Designing a minibinder against a LuxR family regulator

A lone tyrosine stands out in the target site, the only aromatic ring on a patch of strands and loops rich in threonine, valine and proline. The target is a LuxR family transcriptional regulator from Luteimonas, and the binder is a helical protein of 93 residues. All structures and binding outcomes here are computed rather than measured.

Target sequence: MQPRSTMMAAMVRRIDAAAPPTGDDTMGRLAIVLGVALCAWQAFVPAHAETGSRLVGTWAVDVAQLPMPPEARPARVTVDFAEPASGLWSVRVEIVPVAGESRISTATVAPDGSTVAIEGDTLEADAVALTRPTGDVLVMALAKNGGPASTRVYAVEPGGDRLVETATHYDRQGTPVIRTFHFDRVR

Starting binder: MEEEEEELEDDPELKRRLMGVESFMKFARRVIRYARRGRGDDEEYEEILKVYYRVLELFLERYKDDEEKREAIEEVMEELREAIEELRRRRRR

Co-folded model of the target and the binder:
């Protein structure tokens, strides 16, 4: 069971400017014992530090953190972001199961909210729109059959070597289900 | 069962705009509504609403010269701020 505080801290640091935290709930030893006292971590520049957007690259999810039993987890999940031409953004998602064939979804679209059809695997979504508020944050809106399927926010953590995806989709009753995923940069 | 797609399908430009920042704002408002109901984890909702606030804050700078879009974004940001404060108060009680 991975603590959620690592991803929330990376994405939330700038959000608290208008509503500062009122206190630190020092609950459970797992958050306090580990991270805070050893804040001397040294972040090194990853190999992919020189692009115009730090989102560009290939990112592999930490599959151990996926909300499923270990035996049901895929062997690897990657998301690749690229800028194949000025003003165009491409996304490739690949899910490699332990057994069976990989599932691949791709899309290329201007990151201005324009909608494009997803190519490849469309089981969960068949259309996508991207918007990029900054070079390090991407909002992905996914649709299926003309209705919203999920909304995902991708943010590069300080240091440039980790990516956080905050994904919200809907259950059968239309209730938001929030999932947070951590990725490591592959390249 | 997609009951509303009938009207949206007749206006492809409107449909495209709903997939961008406007779609994100509608989505954020829906999440606010559920967060206020108290059915989920208040701390988890507080954190996601902060993410949405940060996203809109970035969009606000991008669209600062578009007064209509700026005003719409600011309105959702205020709703987010109020919901976040409500969740924080609820946790302390």
């Amino acid at each position: 069971m991975q603590p959620r505080s690592t991803m929330m801290a990376a994405m939330v640091r700038r959000i608290d400017a208008a509503a500062p935290p009122t206190g630190d709930d020092t609950m459970g030893r797992l958050a306090i014992v580990l991270g805070v006292a050893l804040c001397a971590w040294q972040a090194f520049v990853p190999a992919h530090a020189e692009t115009g957007s730090r989102l560009v690259g290939t990112w592999a999810v930490d599959v151990a953190q996926l909300p499923m039993p270990p035996e049901a987890r895929p062997a690897r999940v990657t998301v690749d972001f690229a800028e194949p031409a000025s003003g165009l953004w491409s996304v490739r998602v690949e899910i490699v199961p332990v057994a069976g064939e990989s599932r691949i979804s791709t899309a290329t679209v201007a990151p201005d909210g324009s909608t494009v059809a997803i190519e490849g695997d469309t089981l969960e979504a068949d259309a996508v729109a991207l918007t990029r508020p900054t070079g390090d944050v991407l909002v992905m809106a996914l649709a299926k059959n003309g209705g919203p399927a999920s909304t995902r926010v991708y943010a590069v953590e300080p240091g440039g070597d980790r990516l956080v995806e905050t994904a919200t989709h809907y259950d059968r009753q239309g209730t938001p289900v929030i999932r947070t995923f951590h990725f490591d940069r592959v390249r | 069962m997609e009951e509303e797609e009938e009207e949206l399908e007749d206006d492809p430009e409107l449909k495209r705009r709903l997939m961008g920042v406007e779609s994100f704002m509608k989505f954020a408002r829906r999440v606010i509504r559920y967060a206020r109901r108290g059915r989920g984890d208040d701390e988890e909702y507080e954190e996601i609403l902060k993410v949405y606030y940060r996203v809109l804050e970035l969009f606000l700078e991008r669209y600062k010269d578009d007064e209509e879009k700026r005003e719409a974004i600011e309105e959702v940001m205020e709703e987010l701020r109020e919901a976040i404060e409500e969740l924080r108060r609820r946790r302390r009680r």

In the starting model, binder helices 3 and 4 lie across the target's strands, with helix 3 covering that tyrosine, Y170. Each mutant is made from and compared with the current lead, the best design so far.

The first mutant, Y53A in helix 4, underperforms in silico. Binder Y53 only grazes target I15, yet without its ring the complex cannot be modelled reliably. So light a contact hardly explains the loss. Y53 stays.

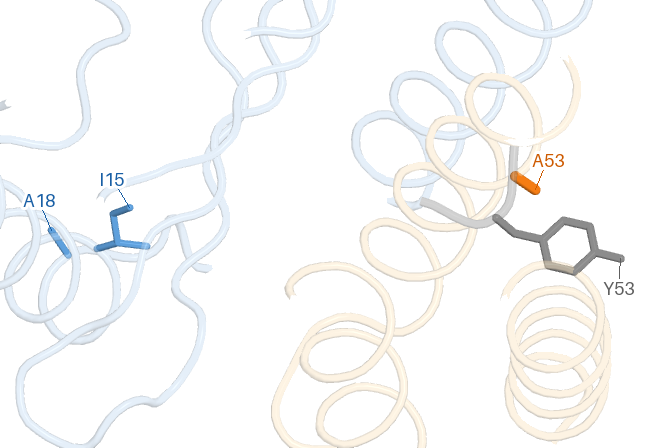
Y53A near target I15 and A18, with the old side chain gray, the new one orange and target residues blue. In every panel, a dashed line is a polar contact in that particular model; a bond that most other predictions lack is treated as absent in the text.

Y45V, also in helix 4, reduces predicted binding. The tyrosine rests against target I178, whereas the mutant finds no dependable placement. Valine may be too short to reach, and its branching near the backbone suits helices poorly.

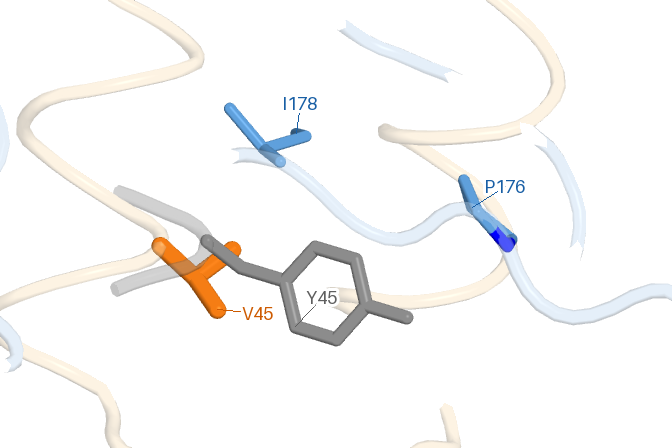
Y45V beside target P176 and I178.

With V55I in the same helix, predicted binding is greatly reduced. Binder V55 meets target V153, and adding a single carbon leaves the binding mode uncertain. This suggests a snug spot with little spare room. The starting design remains the current lead.

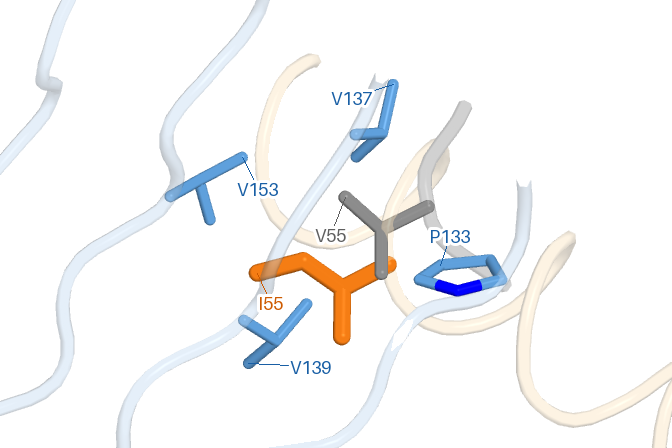
V55I laid onto the earlier pose, among target P133, V137, V139 and V153.

F27T, in helix 3, outperforms the current lead by a wide margin in silico. Phenylalanine lies against target T151, T168 and Y170. Threonine gives up Y170, still touches both threonines and hydrogen bonds to T151. The binder shifts, bringing its F59 onto target V139 and its R62 onto target P133. A small hydroxyl-bearing side chain plausibly matches this partly polar patch and lets the helices settle. F27T is carried forward.

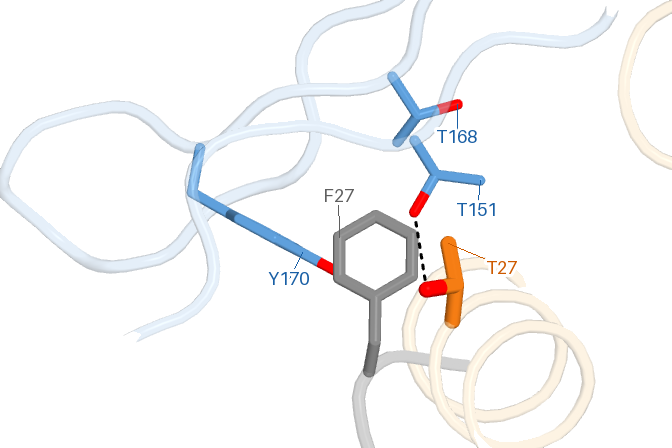
F27T facing target T151, T168 and Y170.

R62K, in helix 4, improves predicted binding. In the current lead, the arginine touches target P133 but no longer makes its original hydrogen bond to the backbone of target R132. Lysine does both in an adjusted pose, perhaps because its compact amine fits more easily against this loop. The mutation is kept.

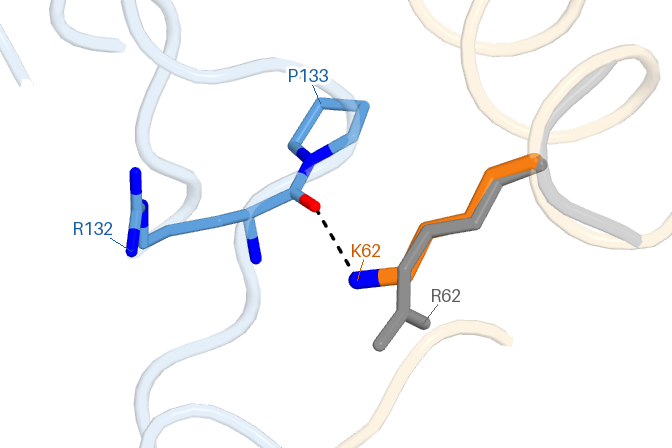
R62K at target R132 and P133, with the old binder laid onto the new pose.

E44D, early in helix 4, leaves predicted binding essentially unchanged. Glutamate has no stable partner, while aspartate touches target I178. As the binder moves, its L18 meets target T115, and its Y45 contacts target P176 and hydrogen bonds to that residue's backbone. Added contacts need not bring an advantage, and E44 stays.

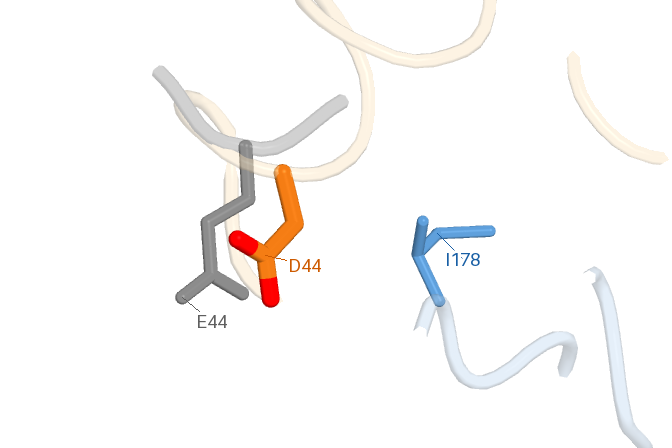
E44D near target I178, with the old binder laid onto the new pose.

V21T in helix 3, together with E85F and R88E in helix 5, performs about as well as the current lead in silico. Binder position 21 skims target T131 either way, and neither helix 5 position holds a contact before or after. In the shifted pose, binder E44 and Y45 gain target I178 and P176 respectively, while binder F24 loses target V153, possibly an even trade. None of these mutations is kept.

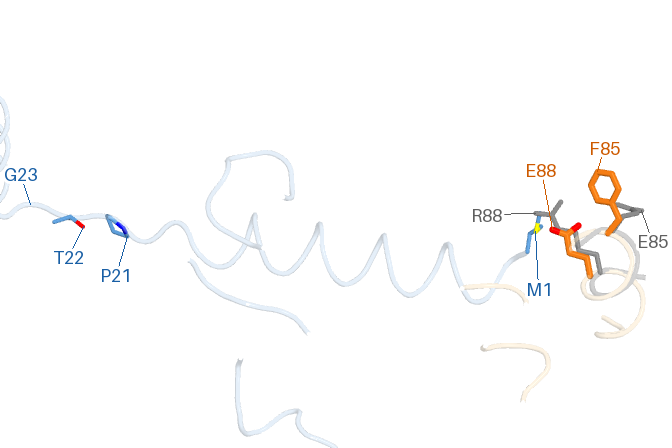
R88E and E85F, shown with target M1, P21, T22 and G23.

G20A, in the loop before helix 3, sharply reduces predicted binding. Glycine brushes target G113 and T131. Alanine presses on T131, and the binder moves, bringing its R30 against target G174. The loop may need glycine's backbone freedom, or there may be too little room for a side chain.

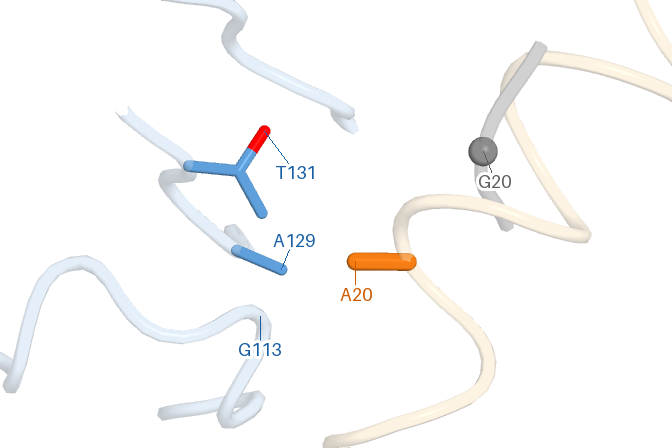
G20A near target G113, A129 and T131.

The mutant combining G20S, Y34W and Y53N underperforms severely in silico. Serine, like alanine, sits against target T131. In helix 3, tryptophan still covers target G174, T175 and P176 but lacks the tyrosine's hydrogen bond to the G174 backbone. Binder position 53 has no lasting contact either way, and the binder's F24 and K62 slip off target V153 and P133 respectively. Losing glycine could suffice, given G20A, but the effects are not separated here.

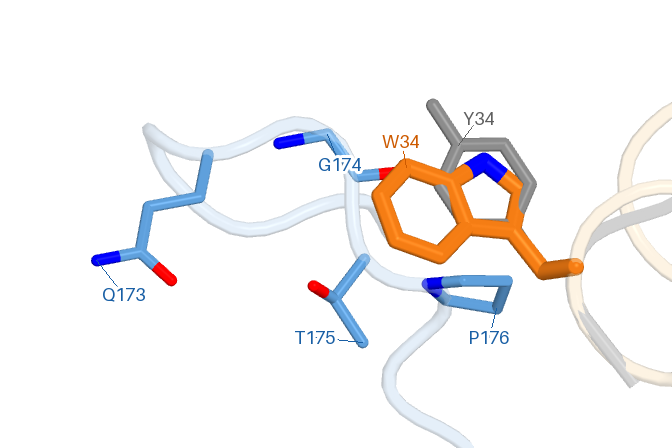
Y34W beside target Q173, G174, T175 and P176.

When Y34W comes with E57L and L58S in helix 4, predicted binding is greatly reduced, and no trustworthy complex emerges. Binder E57 has no regular partner, but L58 nestles among target P133, T134 and V137, a largely nonpolar surface that serine would probably cover poorly. Any of the mutations may contribute, and all are discarded.

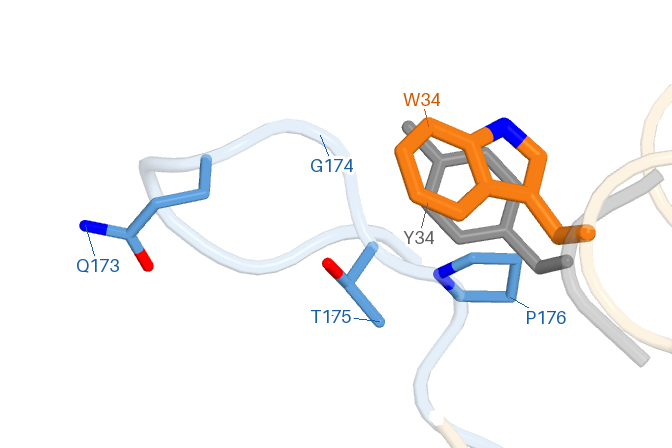
Y34W laid onto the earlier pose, with target Q173, G174, T175 and P176.

Together, Y45W, Y52N and F59W in helix 4 fall far below the current lead in silico. Beforehand, binder Y45 lightly touches target T175, P176 and I178, binder Y52 hydrogen bonds to target T168, and binder F59 fits against target T131, P133 and V139. The mutant cannot be placed with confidence. The tryptophans may be too bulky or the asparagine too short, but no single cause is established.

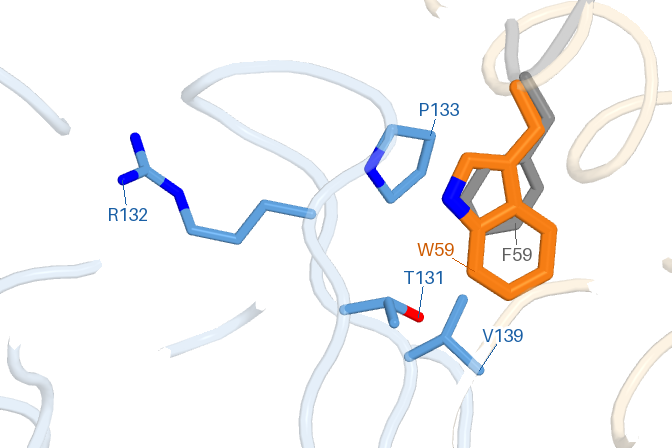
F59W laid onto the earlier pose, among target T131, R132, P133 and V139.

With V31L in helix 3, G40V in the following loop and V51L in helix 4, predicted binding is improved. Binder position 31 stays on target P176, and position 40 remains without a steady partner. Binder V51, which by now has lost its starting contacts, becomes a leucine that reaches target T166, and a shift brings binder E44 onto target I178. Leucine's longer reach is a plausible explanation, though no mutant tests it alone. All three mutations join the current lead.

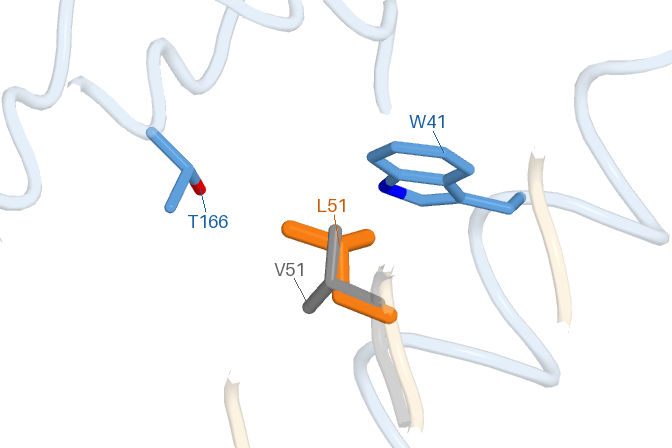
V51L near target W41 and T166, with the old binder laid onto the new pose.

R91Y, in helix 5, makes no appreciable difference to predicted binding. Although the pose moves, neither side chain engages the target consistently. R91 stays.

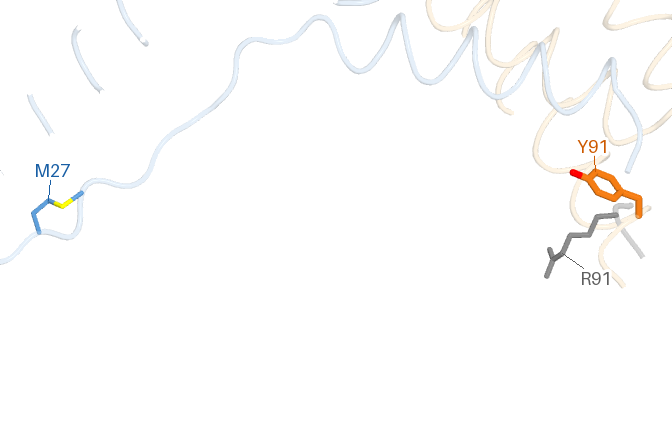
R91Y, shown with target M27.

E4V in helix 1, R39K in a loop and I48A in helix 4 jointly leave predicted binding about level. Binder positions 4 and 39 form no stable contacts, and alanine touches target I178 just as isoleucine does. The binder resettles, with its R30 on target P176, its L31 on target I178 and its Y45 hydrogen bonded to the P176 backbone. The current lead stands.

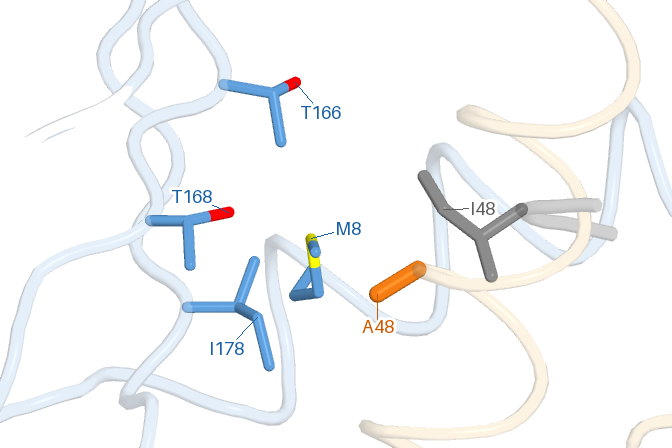
I48A with target M8, T166, T168 and I178.

I48A alone roughly matches the current lead in silico. Contact with target I178 persists, and the same neighboring contacts appear, so this mutation is enough to produce them. They may compensate for the smaller side chain. I48 is retained.

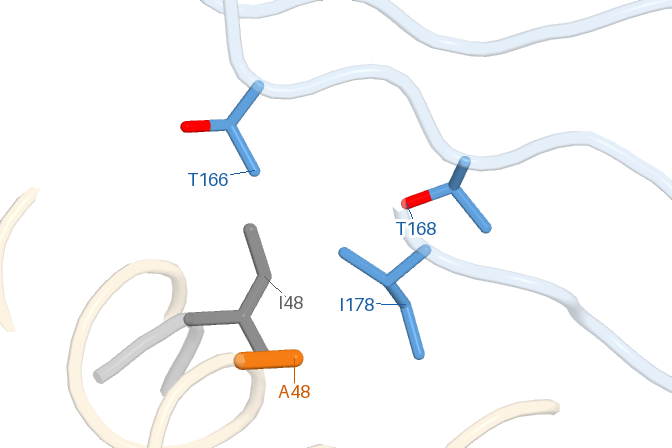
I48A with target T166, T168 and I178.

The best design overall carries F27T, V31L, G40V, V51L and R62K. It far outperforms the start in silico, and its interface is modelled with confidence.

Final binder: MEEEEEELEDDPELKRRLMGVESFMKTARRLIRYARRGRVDDEEYEEILKLYYRVLELFLEKYKDDEEKREAIEEVMEELREAIEELRRRRRR

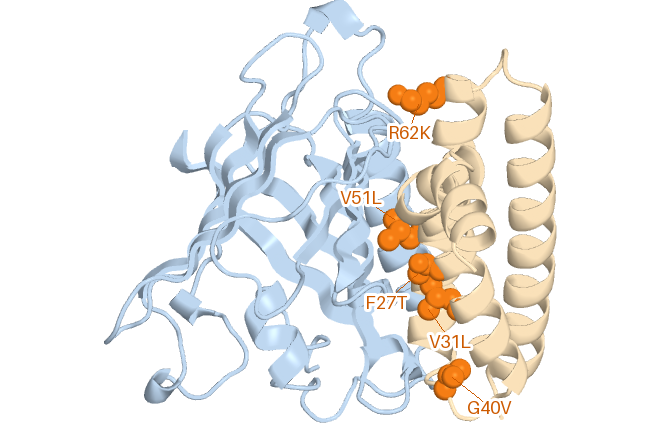
The final complex, with the target pale blue, the binder pale orange and side chains that differ from the start as orange spheres.

For this target, the predictions favor two helices that combine closely fitted nonpolar side chains with well-placed hydrogen bonds. On binder helix 3, the clearest preference is threonine over phenylalanine at 27, bonding to target T151. Around it, binder F24 covers target V139, T151 and V153, binder L31 meets target P176, and binder R30 and Y34 bond to the backbone of target G174, with R30 also lying on target Y170.

On helix 4, the predictions favor valine at 55 against target V153, lysine at 62 for the backbone of target R132, and tyrosines at 45 and 53. The favored design also has leucine at 51 by target T166, tyrosine at 52 bonding to target T168, and leucine at 58 and phenylalanine at 59 around target P133, though these are tested only in combinations. Binder positions 44, 48 and 91 tolerate the substitutions tried. The models argue against replacing glycine at 20 or enlarging 55 and, less certainly, against tryptophan at 34, 45 or 59 and short polar residues at 52 or 58.